Q: The target is a putative Se/S carrier protein-like domain-containing protein from Halanaerobiales.

Target sequence: MEEKQKYNLIIFNSTHQALAAEDLLLAANCKFNLVPILPEISADCGLAIRFQIEQTEILNLLKQAKIEMAGYYKVVKSGINKNITQLEI

Starting nanobody, numbered sequentially: QVQLQESGGGLVQAGGSLRLSCAASGTGFRIKSFGWYRQAPGKEREFVAAITRDGYTAYADSVKGRFTISRDNAKNTVYLQMNSLKPEDTAVYYCAVNAIHRGTGERYYYWGQGTQVTVSS

A: All structures and effects on binding here are a model's predictions, not measurements.

Q: The first mutant combines G35L and Y59Q. Binder G35 grazes target A27, while Y59 rests against target Q64 and hydrogen-bonds to it through the backbone. Is it worth pursuing?

A: No, it is predicted to bind far worse, and no reliable pose emerges. Leucine may crowd A27, or glutamine may be a poor substitute for the ring; the two effects can't be separated.

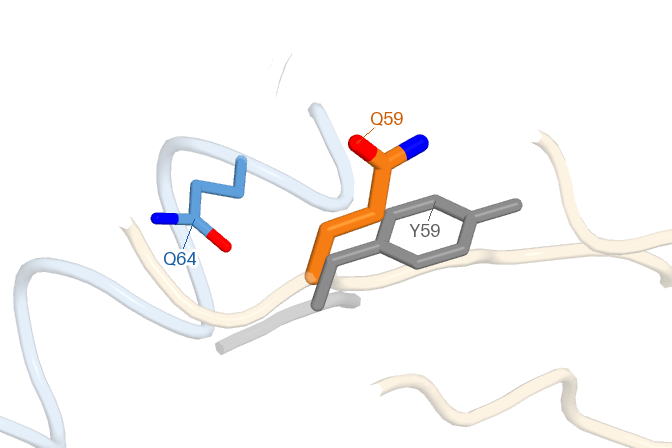
Y59Q beside target Q64, with the old side chain gray, the new one orange and target residues blue. In every panel, a dashed line is a polar contact in that particular model; the description keeps to bonds found in a majority of the models.

Q: In CDR1, S33 hydrogen-bonds to the backbone of target D23. Does S33G retain, exceed or fall short of the starting design's binding?

A: It exceeds it in the prediction and becomes the baseline. G33 only brushes target A27. Binder A50 gains packing on target A28, while K32 stops packing on target D23 and Y59 on Q64. Removing the side chain may let the helix settle more comfortably.

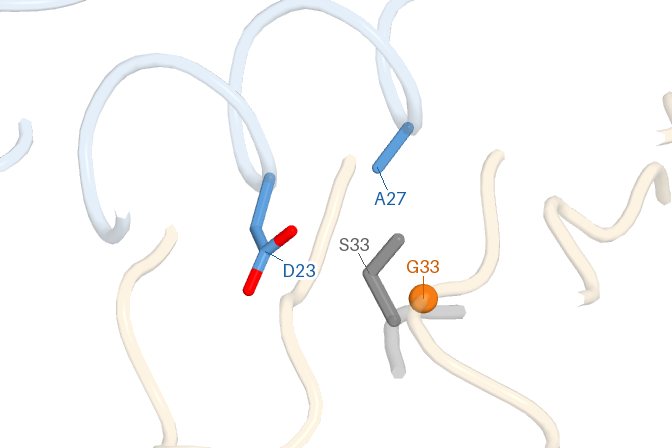
S33G with target D23 and A27.

Q: In CDR2, A58 sits against target L24 and L61. Does A58Y reduce affinity?

A: Yes, predicted affinity falls sharply, with no dependable pose. The space beside those leucines probably fits a methyl group but not an aromatic ring.

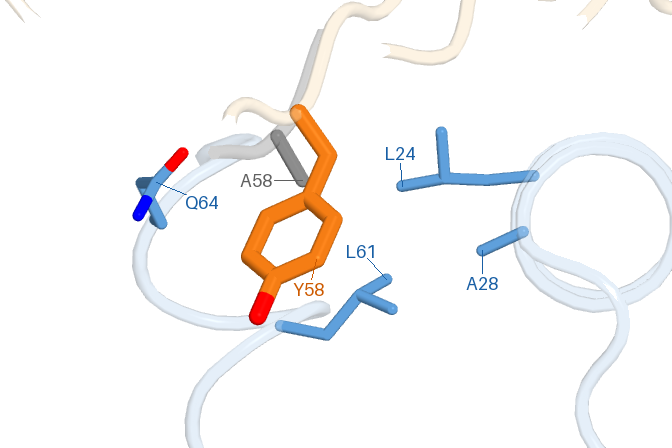
A58Y with target L24, A28, L61 and Q64.

Q: T52, also in CDR2, lies against target D23 and L24. What does T52M do to binding?

A: It greatly weakens predicted binding, and the model cannot place the binder confidently. Methionine may be too long for a site so close to the helix.

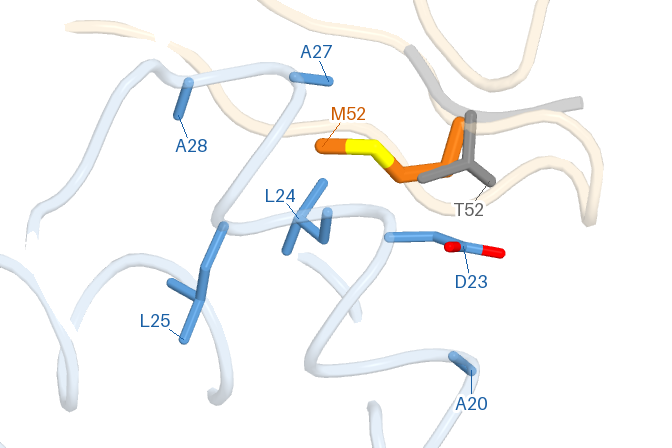
T52M laid onto the baseline pose, with target A20, D23, L24, L25, A27 and A28.

Q: In the baseline, CDR3's Y109 leans on target N29. Does Y109M gain or lose affinity?

A: It gains predicted affinity and is carried forward. M109 lightly touches target L26 and A27, and binder K32 packs on target D23 again. A flexible, nonpolar chain may suit this patch better, though such light contact explains little.

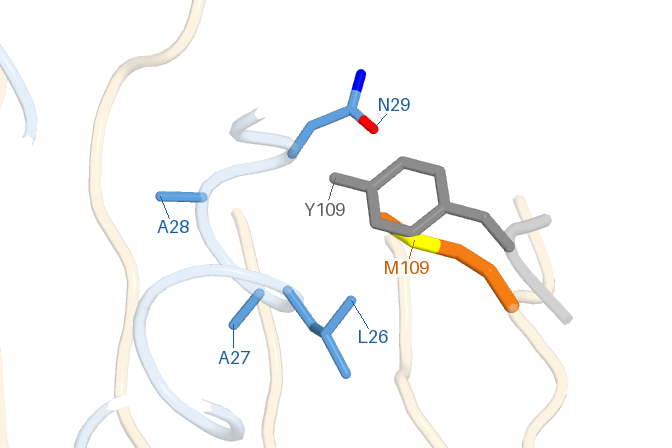
Y109M with target L26, A27, A28 and N29.

Q: Is T52N, changing the threonine against target D23 and L24, worth pursuing?

A: No, it is expected to bind far worse. N52 keeps those contacts and even hydrogen-bonds to the backbone of target A20, so contacts alone don't explain the loss. Methionine and asparagine both lack threonine's compact, branched shape, which may be what matters.

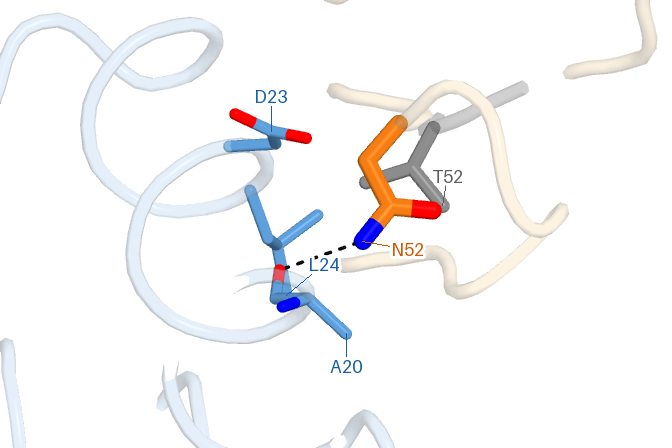
T52N with target A20, D23 and L24.

Q: CDR3's N98 rests on target L26. How does N98I compare with the baseline?

A: It retains about the same predicted binding and isn't adopted. I98 packs against target L26 and A27, but binder Y37 and A50 lose packing on target A28, and F47 on L61. The gain and losses may cancel.

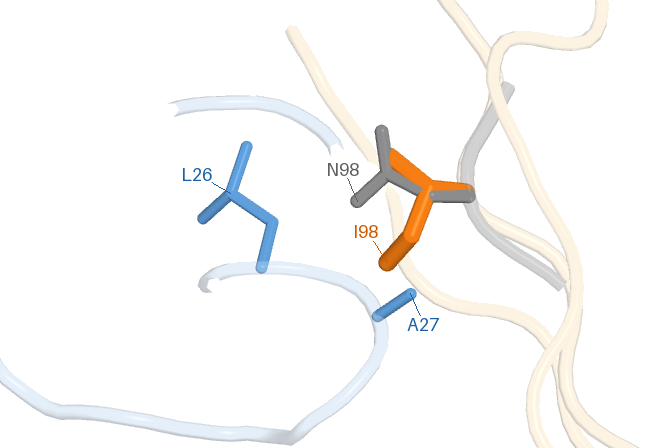
N98I with target L26 and A27.

Q: Do F34M and N98S together reduce affinity? Binder F34 just grazes target A27, and N98 lies on L26.

A: Yes, computed affinity decreases. M34 still grazes A27, S98 scarcely reaches L26, and binder A50 loses its packing on target A28. Serine may be too short, but the change at 34 could also contribute.

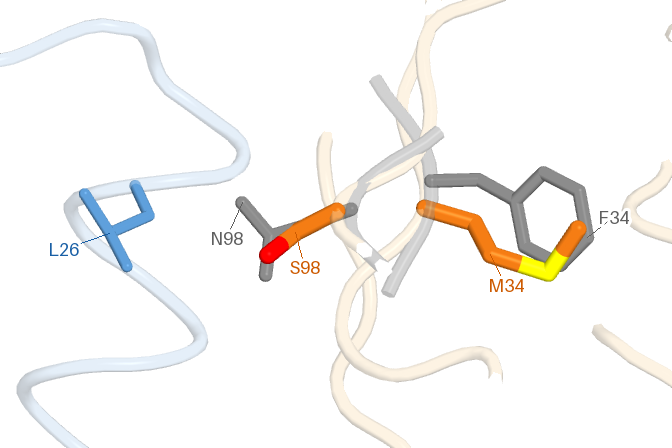
N98S, from the mutant also carrying F34M, with target L26.

Q: CDR2's Y56 covers target A20, A65 and I67. What does Y56M do?

A: It weakens binding in the model. M56 keeps A20 and I67 but no longer packs on A65. A broad ring probably spans this nonpolar patch better than a narrow chain.

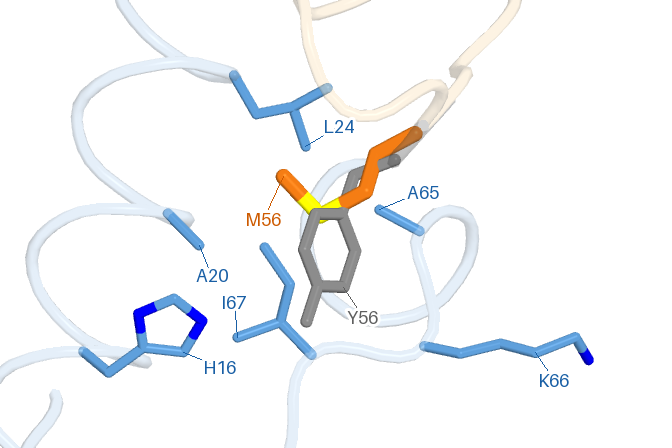
Y56M with target H16, A20, L24, A65, K66 and I67.

Q: Does T52D gain or lose affinity, given threonine's packing on target D23 and L24?

A: It loses a great deal of predicted affinity, leaving no trustworthy pose. Like methionine and asparagine, aspartate presumably fits threonine's space poorly, and its charge may also repel D23.

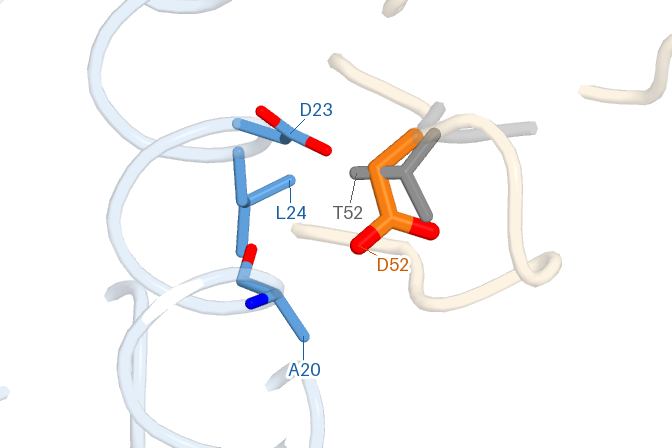
T52D with target A20, D23 and L24.

Q: Is T57A with T104G worth pursuing? CDR2's T57 skims target L24, Q64 and A65, and CDR3's T104 has no lasting target contact.

A: Yes, the pair is predicted to bind better and joins the baseline. A57 forms a backbone-to-backbone hydrogen bond with target A65, and binder M109 now packs on target A27. G104 stays clear of the target. Alanine may let the backbones approach, but neither mutation is tested alone.

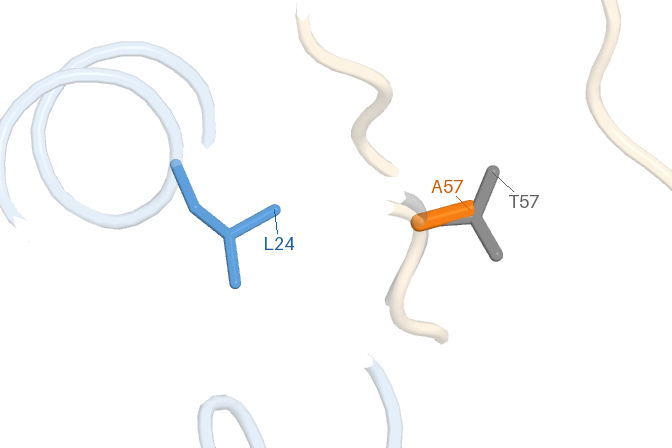
T57A with target L24.

Q: Neither R30 in CDR1 nor R53 in CDR2 touches the target steadily. How does R30I with R53G compare with the baseline?

A: Its predicted binding falls short. Neither new residue makes steady contact, and binder M109 loses its packing on target A27. The cause is unclear; loop shape could change, or less positive charge could be a disadvantage near target E22 and D23.

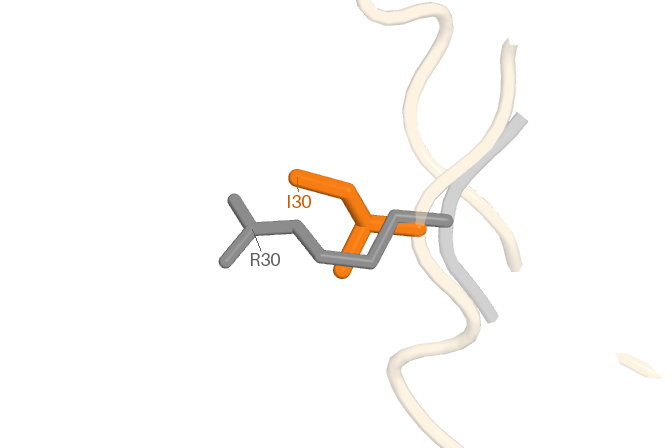
R30I, with no target residue close enough to draw.

Q: CDR2's D54 brushes target H16. Does D54G reduce affinity?

A: No, modelled affinity seems steady, and the baseline stands. Glycine gives up that faint contact, which apparently contributes little.

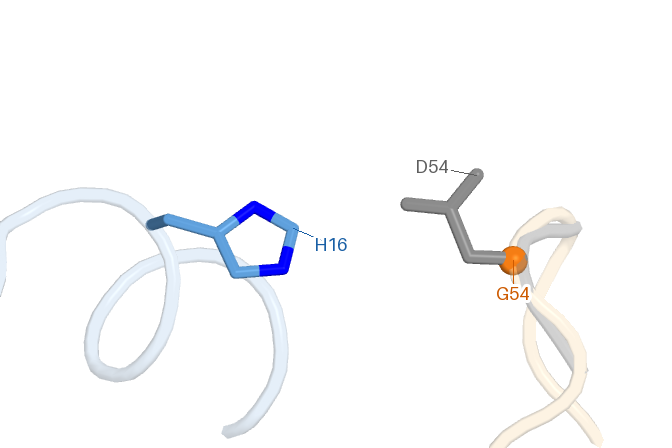
D54G with target H16.

Q: What does D54G do alongside E106R? D54 again starts out brushing target H16, while CDR3's E106 has no stable contact.

A: Nothing notable; predicted binding holds steady, and the pair isn't kept. Neither new residue engages the target, probably why even a charge reversal makes little difference.

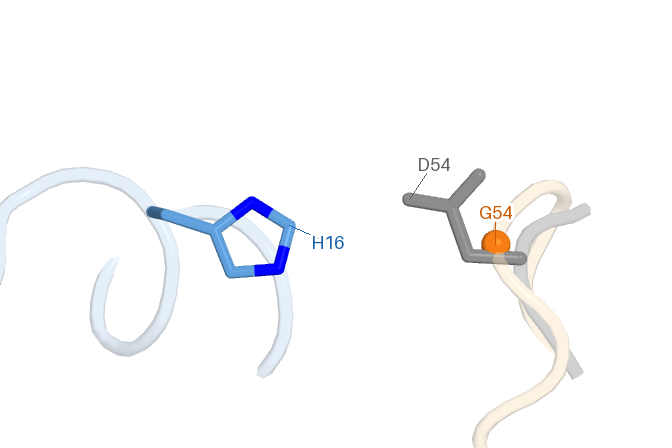
D54G, from the mutant also carrying E106R, with target H16.

Q: Binder G28 and R30 in CDR1 both lack steady target contacts. Does G28F with R30I gain or lose affinity?

A: Neither; computed affinity is about conserved, and the baseline stays. Both new residues remain off the target, and binder M109 again loses its packing on target A27. This hints that R53G matters more in the earlier pair, though G28F could be masking a cost of R30I.

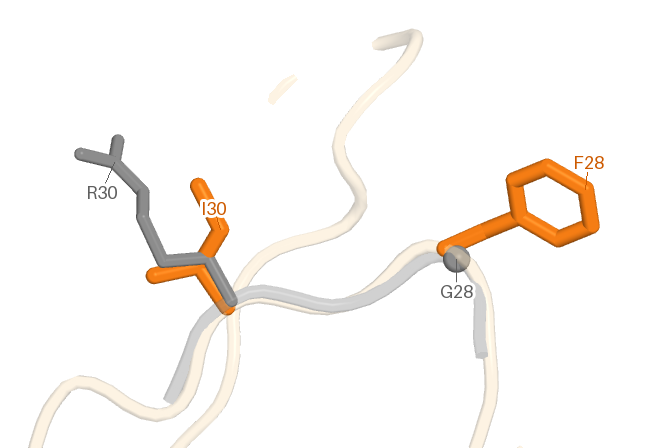
G28F and R30I, with no target residue close enough to draw.

Q: CDR3's A99 has no persistent target contact. Is A99L worth pursuing?

A: Not for binding, which is predicted to be essentially unchanged. Leucine finds no steady contact either, so its extra bulk seems to add nothing.

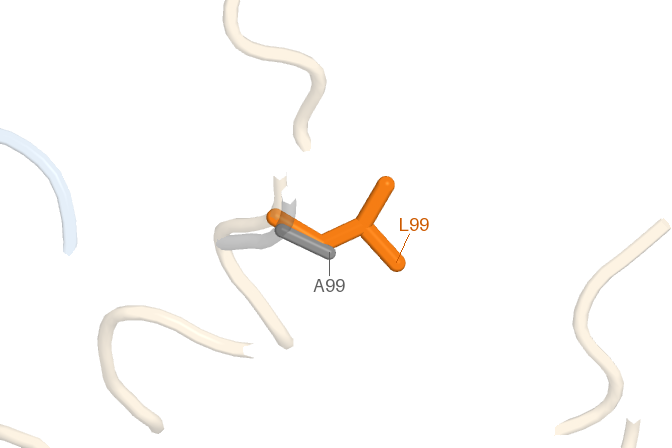
A99L, with no target residue close enough to draw.

Q: Which design is best overall?

A: The one carrying S33G, T57A, T104G and Y109M. It has a confidently modelled interface and is predicted to bind far better than the start.

Final sequence: QVQLQESGGGLVQAGGSLRLSCAASGTGFRIKGFGWYRQAPGKEREFVAAITRDGYAAYADSVKGRFTISRDNAKNTVYLQMNSLKPEDTAVYYCAVNAIHRGGGERYMYWGQGTQVTVSS

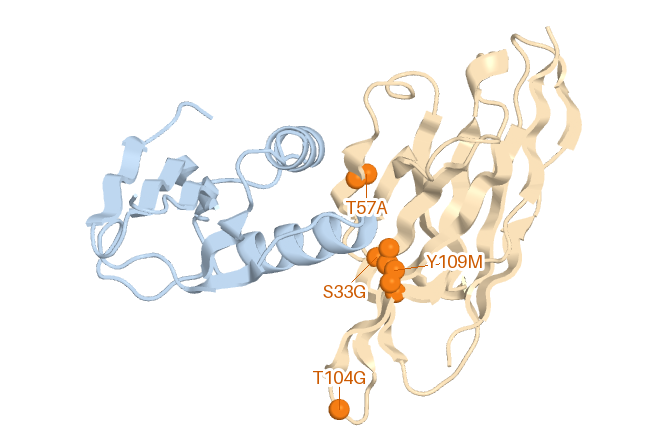
The final complex, target pale blue and binder pale orange, with mutated side chains as orange spheres.

Q: What does this target want from a binder?

A: The predictions favor a close fit against its helices. Binder A50, T52 and A58 supply small side chains around target D23, L24, A27, A28 and L61, with glycine preferred to serine at 33. Aromatic residues flank them: Y56 on target A20, A65 and I67, and framework Y37 and F47 on target A28, with Y37 also hydrogen-bonding to the backbone of A27 and N29.

Binder N98 and M109 cover target L26 and A27; isoleucine is tolerated at 98, and methionine beats tyrosine at 109. R107 supplies positive charge for salt bridges with target E22 and D23. The backbones of binder A57 and Y59 hydrogen-bond to target A65 and Q64, and binder D61 bonds to target N60.

The predictions argue against bulk at 58, losing the ring at 56, and replacing T52, even for an extra hydrogen bond. Enlarging residues that don't reach the target brings no predicted gain.